Scientist: The target is a VapC family toxin from Nitrospirales, part of a type II toxin-antitoxin system, and our sequence may cover just one domain.

Target: MIKEGWLAVVQPPHWLAEVAAVIARLDPGRARRAVSLLDALELPVITDSEVYQKACDLSASLAPHVFDTLYHAVALYEPGTVLITADERYYRQAHTIGRIVRLHDFVPSAR

Starting minibinder, 82 residues: PTEEEKQQDENELMSLIAGIDALVKIKKYADQMRTASPEERLELLRKIVKTMKELDEVVKKHPVKDPALKAFLKNPTFKPHN

What is the site like?

Colleague: It is broad and largely hydrophobic, spanning target helices around W15, L41 and Y71, strands around L7 and L83, and the tail near P108. The binder covers it with three helices and a terminal strand. Every structure and outcome here is a computer prediction, not a measurement. Each edit is made on the parent sequence, the best design so far.

Scientist: Binder D56, in helix 2, touches target A86 and hydrogen-bonds to H104. Is D56F predicted to be harmful or helpful?

Colleague: Neither; roughly neutral. The ring keeps A86 but loses the hydrogen bond, which therefore seems dispensable.

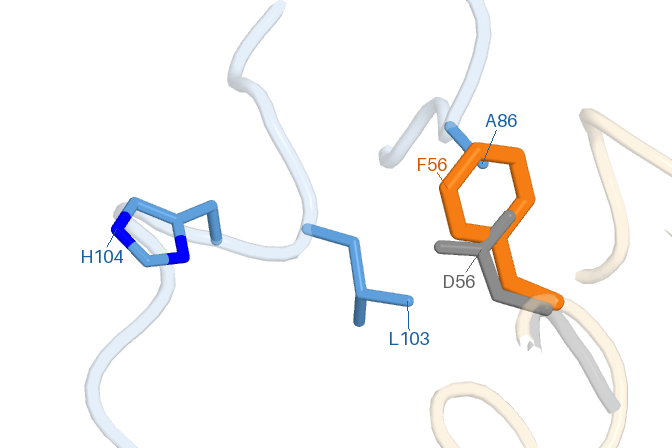
D56F near target A86, L103 and H104, with the old side chain gray, the new one orange and target residues blue. Dashes in these pictures mark polar contacts in a single prediction; the description keeps to bonds found in a majority of the models.

Scientist: L16, in helix 1, rests on target I23, and the terminal N82 grazes K3. Assuming L16F with N82M were built, would it beat the parent sequence?

Colleague: Probably not; they're predicted to be even. F16 adds target V19 and M82 reaches E4 and G5, but binder L45 loses target L7, perhaps offsetting that.

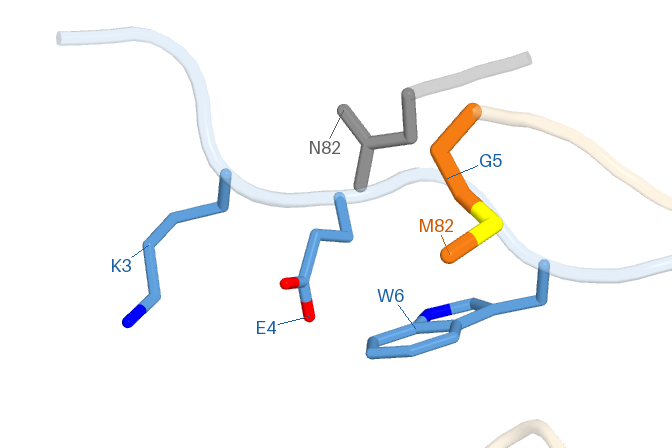
N82M beside target K3, E4, G5 and W6.

Scientist: I20, in helix 1, touches target L38. K79, in the strand, touches target L7 and F106 and pairs backbones with V82. Should I expect I20K with K79P to boost binding?

Colleague: No, expect a steep decline. No reliable bound arrangement emerges. Lysine brings charge to a greasy contact, and proline lacks the backbone NH used in strand pairing; either could be responsible.

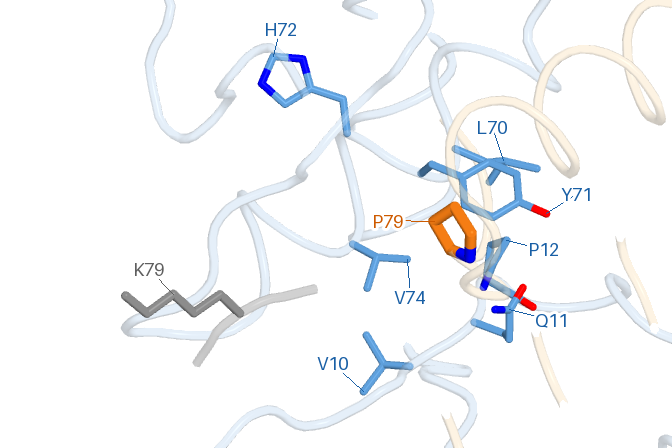
K79P laid onto the earlier pose, near target V10, Q11, P12 and Y71.

Scientist: R46, in helix 2, lies against target P108. Does R46I retain less predicted affinity?

Colleague: No, about the same. Isoleucine touches P108 too, so the charge appears unnecessary.

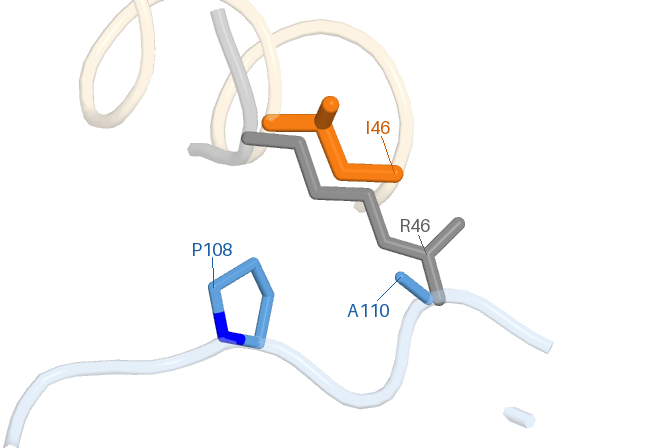
R46I beside target P108 and A110.

Scientist: T77, in the strand, only brushes target L7, A8, V9, L83 and I84. Is T77F predicted to be a stronger binder?

Colleague: Yes, stronger, and it becomes the parent sequence. The ring settles against target L7 and I84, probably burying hydrophobic surface that the small, polar threonine leaves open.

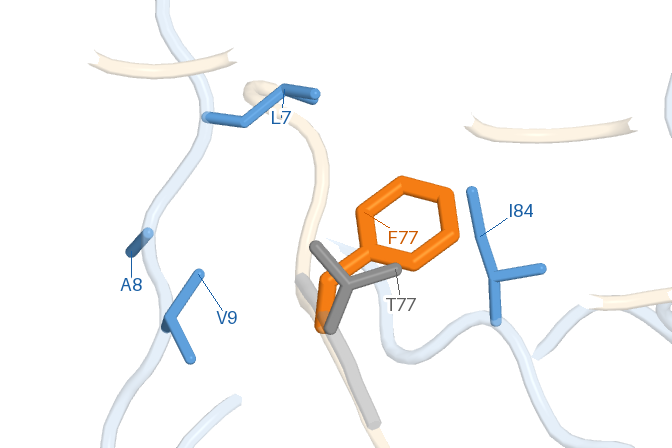
T77F with target L7, A8, V9 and I84.

Scientist: L13, in helix 1, touches target L26, while N82 now skims G80 and R111. Do L13H and N82G harm or help the modelled complex?

Colleague: Neither, really. Histidine still meets target L26, and glycine makes no lasting contact, suggesting the last residue contributes little.

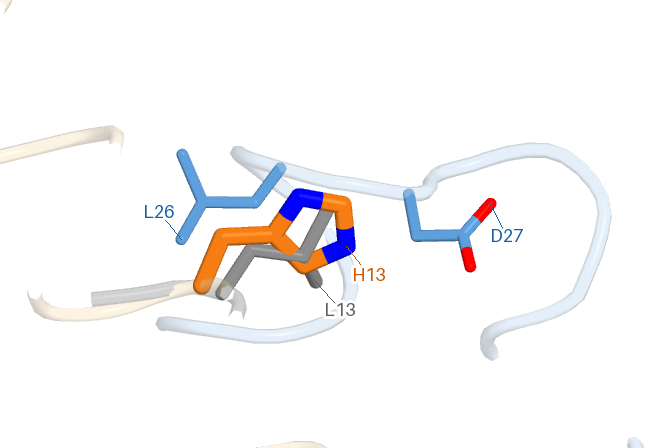
L13H near target L26 and D27.

Scientist: K27, in helix 1, touches target L41 and L43 and hydrogen-bonds to L41's backbone. F78 pairs with target A8 and fills a patch including V10, Y71, V74 and L83. If built, would K27E with F78L outdo the parent sequence?

Colleague: Probably not; the prediction is a tie. E27 keeps both leucines without the hydrogen bond. L78 holds the pairing and most of the patch, so an aliphatic side chain apparently serves there too.

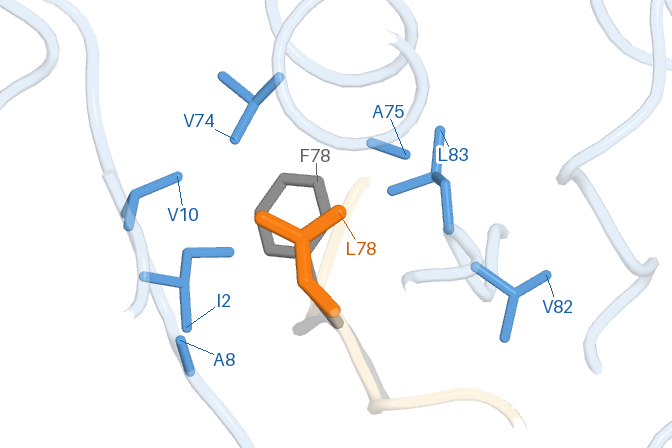
F78L among target I2, V10, V74, A75 and L83.

Scientist: L42, in helix 2, sits on target P108 and S109. Should I expect better binding from L42K?

Colleague: No, expect a decline. Lysine trades those for A110, and binder L45 loses target F106. The target's tail probably prefers a nonpolar partner here.

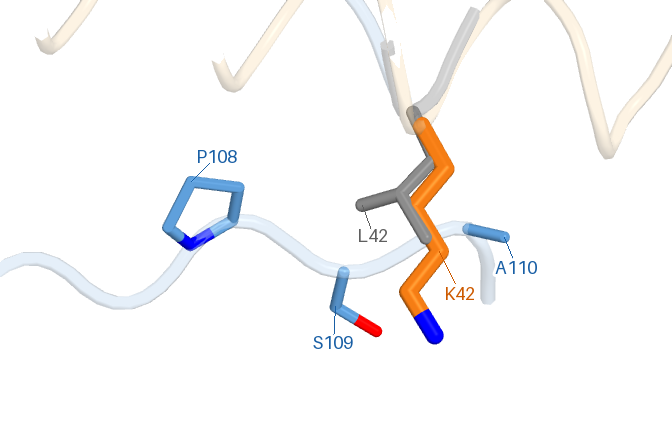
L42K by target P108, S109 and A110.

Scientist: F77 rests on target L7 and I84, and F78 on the V10 patch. Does F77Y with F78Y retain less computed affinity?

Colleague: No, it stays level. Y77 moves to target V9 and pairs with I84's backbone. Y78 keeps its patch and hydrogen-bonds to target Y71's backbone. The hydroxyls seem accommodated, without net benefit.

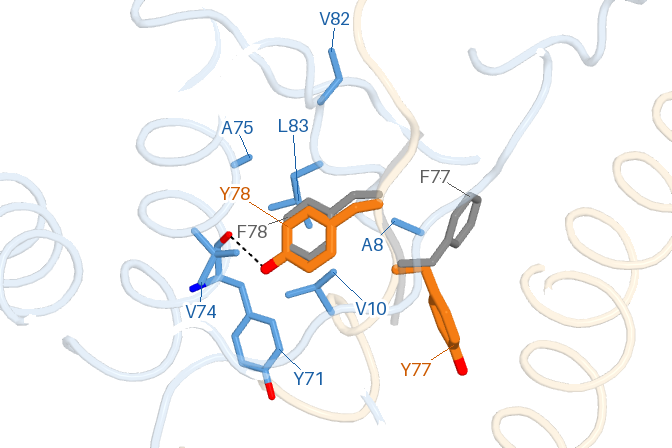
F78Y and F77Y, with target V10, Y71, V74 and L83.

Scientist: L13 touches target L26, and V49, in helix 2, touches F106 and P108. Is L13N with V49F a stronger binder in the prediction?

Colleague: No, weaker. N13 hardly reaches target L26. F49 adds target L103, but binder R46 loses P108. Lost hydrophobic cover or crowding at the tail could each explain it.

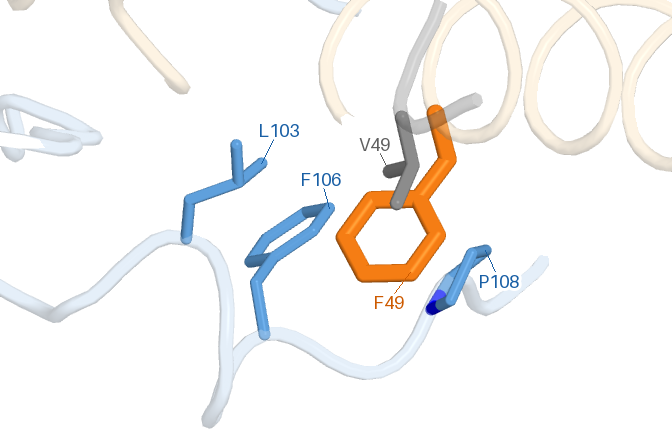
V49F against target L103, F106 and P108.

Scientist: N75, in the loop before the strand, touches target Y71 and L83 and hydrogen-bonds to T85. F77 lies on target L7 and I84. Are N75M and F77L predicted to harm or help?

Colleague: They help greatly, giving a new parent sequence. M75 loses that hydrogen bond but adds target D68, D87 and Y90. The strand changes register: L77 pairs with target V10 and takes over F78's patch, while F78 moves to L7, V9 and I84. That likely suits both hydrophobic surfaces, though neither edit is tested alone.

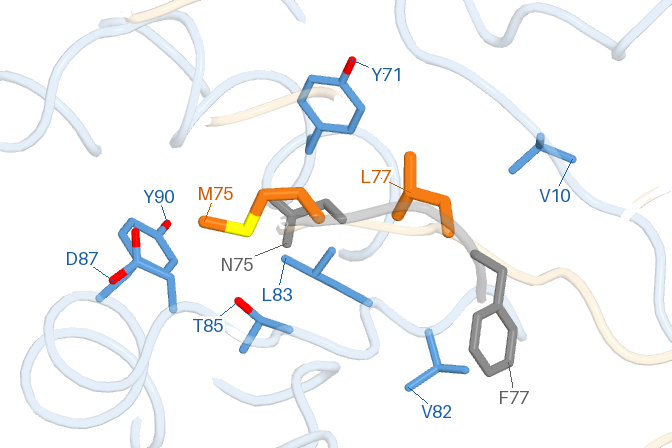
F77L and N75M, with target V10, Y71, L83, D87 and Y90.

Scientist: K60, in helix 2, scarcely meets target H104. K79 now pairs with target A8 and forms a salt bridge with E78. Would K60N with K79N, once built, beat the parent sequence?

Colleague: Probably not; it's predicted to fall short. N60 has no stable contact. N79 loses the salt bridge, touches target L7 and pairs with V82, so the strand may have slipped back.

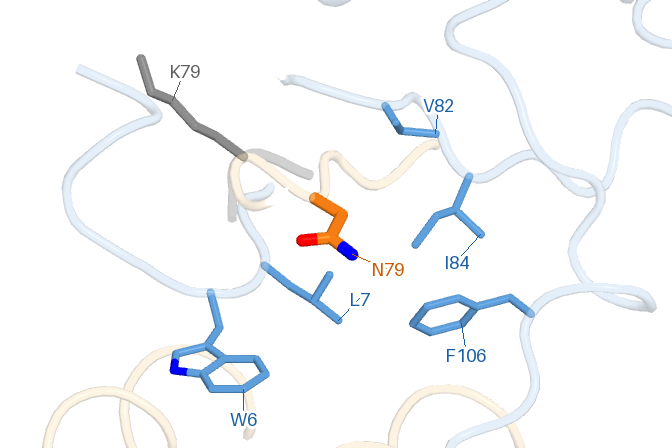
K79N near target W6, L7 and V82, with the old binder laid onto the new pose.

Scientist: A71, in helix 3, nestles against target F67 and Y71. Should I expect a boost in binding from A71P?

Colleague: No, expect a large drop. Proline keeps both contacts, but binder L77 switches its pairing to target I84 and helix 1 loses contacts. Proline probably distorts the helix leading into the strand.

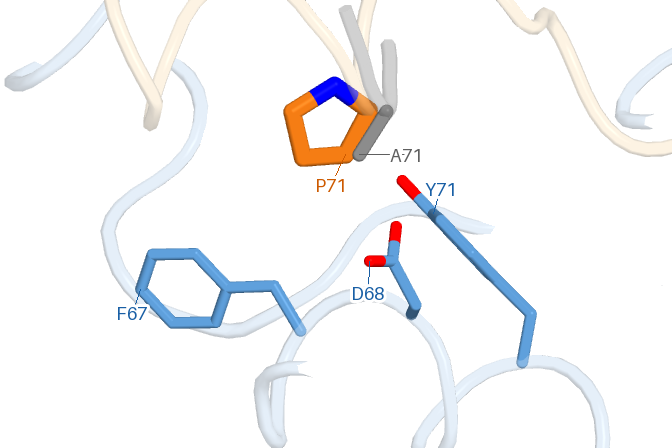
A71P beside target F67, D68 and Y71.

Scientist: M75 spans target D68, Y71, L83, D87 and Y90. H81, in the strand, touches and pairs with target W6. Does M75F with H81W retain less predicted affinity?

Colleague: Yes, far less. F75 exchanges target Y90 for T85, while W81 loses the pairing and only grazes W6. Either bulky ring might unseat this segment.

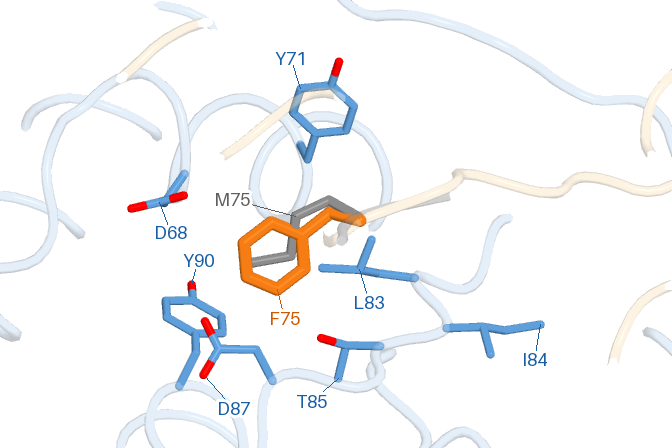
M75F among target D68, Y71, L83, T85 and Y90.

Scientist: R34, in helix 1, leans on target W6. Is R34K expected to bind more strongly?

Colleague: No, about as well. Lysine keeps the contact, plausibly because either long, positive side chain can lie against the ring.

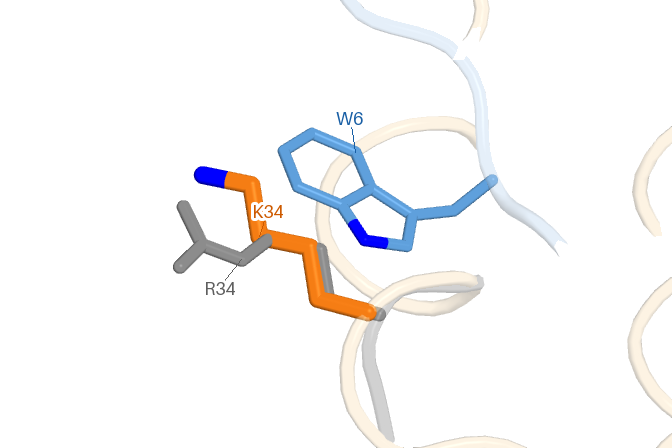
R34K beside target W6.

Scientist: K74, in helix 3, touches target A86 and D87, with backbone hydrogen bonds to T85 and A86. M75 reaches from target Y71 to Y90. Are K74M and M75N harmful or helpful in the model?

Colleague: Roughly neutral. M74 preserves those contacts, and N75 regains its bond to target T85 while losing D68, D87 and Y90. This hints that L77 matters more than M75 in their joint gain, although M74 could be compensating.

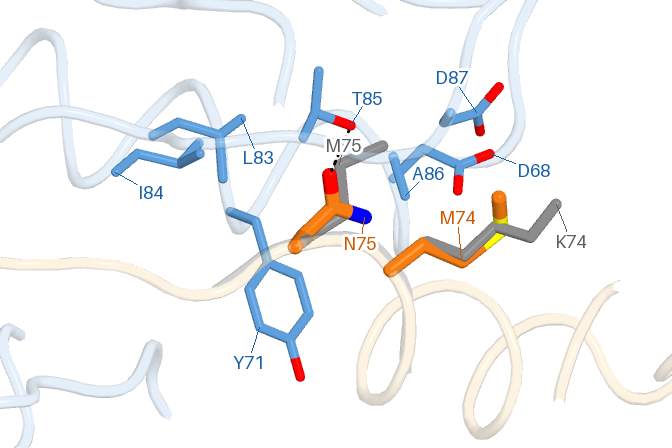
M75N and K74M, with target Y71, T85, A86 and D87.

Scientist: K27 holds target L41 and L43. F78 now covers target L7, V9 and I84 and pairs with V82. Assuming K27Y with F78L were built, would it beat the parent sequence?

Colleague: Probably not; it's predicted to fall far short. Y27 loses target L43 and the hydrogen bond to L41. The pose shifts, and L78 occupies the V10 patch that L77 holds in the parent sequence. F78L may be tolerated in the old register yet upset the new one, though Y27 could share the blame.

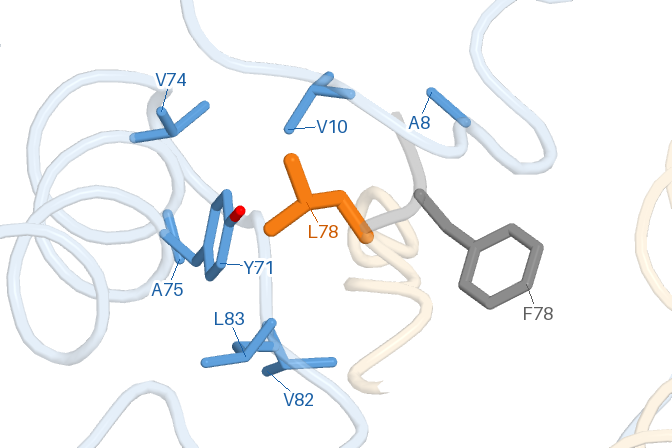
F78L among target A8, V10, V74, A75 and L83.

Scientist: A68, early in helix 3, touches target E18 and F67. Should I expect A68P to boost binding?

Colleague: No, expect a sharp decline. Proline leaves both for target V22, and helix 1 loses contacts with target W15 and L26. Its rigid ring may reposition helix 3.

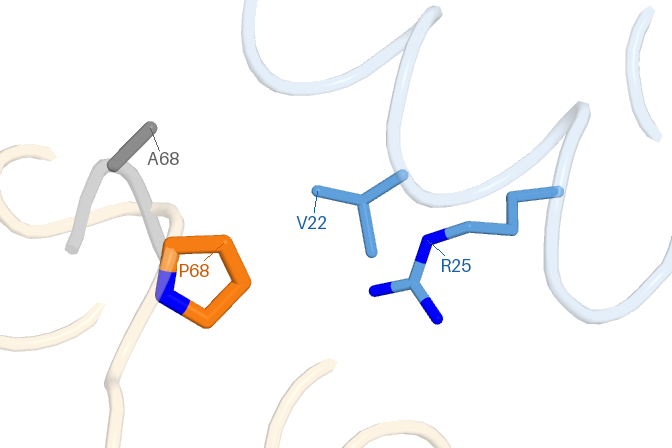
A68P near target V22 and R25, with the old binder laid onto the new pose.

Scientist: A68 meets target E18 and F67, and P80, in the strand, touches target L7. Does A68K with P80F retain less predicted affinity?

Colleague: No, it holds more, and it is carried forward. K68 keeps both contacts and adds target V22. F80 nests among target I2, L7, V82 and F106 and pairs with G80. Replacing proline restores a backbone NH and supplies more hydrophobic surface, a plausible benefit, but the edits' contributions can't be separated.

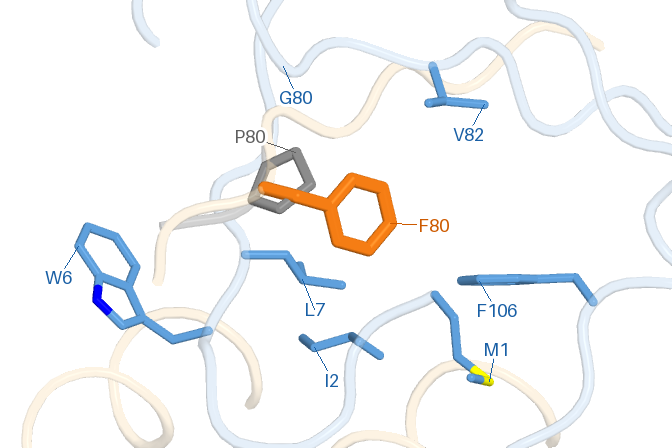
P80F among target I2, L7, G80, V82 and F106.

Scientist: Which design is best overall?

Colleague: That one, carrying A68K, N75M, T77L (by way of phenylalanine) and P80F. It is predicted to bind far better than the start, with a confidently modelled interface.

Final design: PTEEEKQQDENELMSLIAGIDALVKIKKYADQMRTASPEERLELLRKIVKTMKELDEVVKKHPVKDPKLKAFLKMPLFKFHN

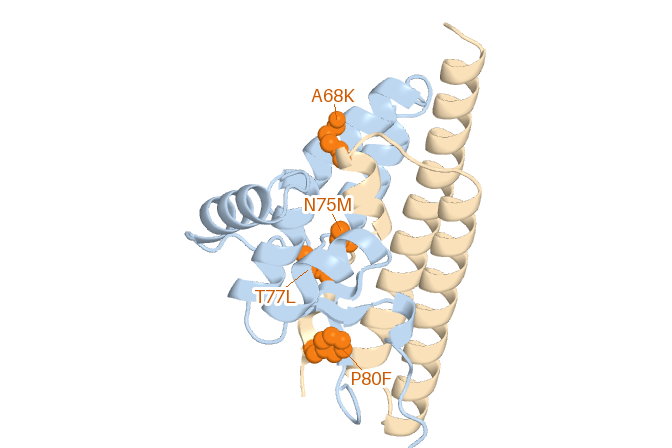
The whole final complex, with the target pale blue, the binder pale orange and side chains that differ from the start as orange spheres.

Scientist: What does this target want from a binder?

Colleague: The predictions favor a strand paired with the target's backbone and anchored by hydrophobic side chains: binder L77 on target V10, Y71 and L83, F78 on L7, V9 and I84, and F80 between I2 and F106. Binder K79 supplies a salt bridge to target E78, and H81 pairs with W6.

In the binder's helices, they favor keeping nonpolar I20, L42 and V49, and alanine at 71. Lysine fits at 68, and methionine or asparagine at 75. Positions 34, 46, 56 and 82 tolerate the substitutions tried.

They argue against proline at 68 or 71, lysine at 42, and changes that pull the strand out of register. Proline or asparagine at 79, lysine at 20 and bulkier rings at 27, 49, 75 or 81 are also suspect, though each appears only alongside another edit.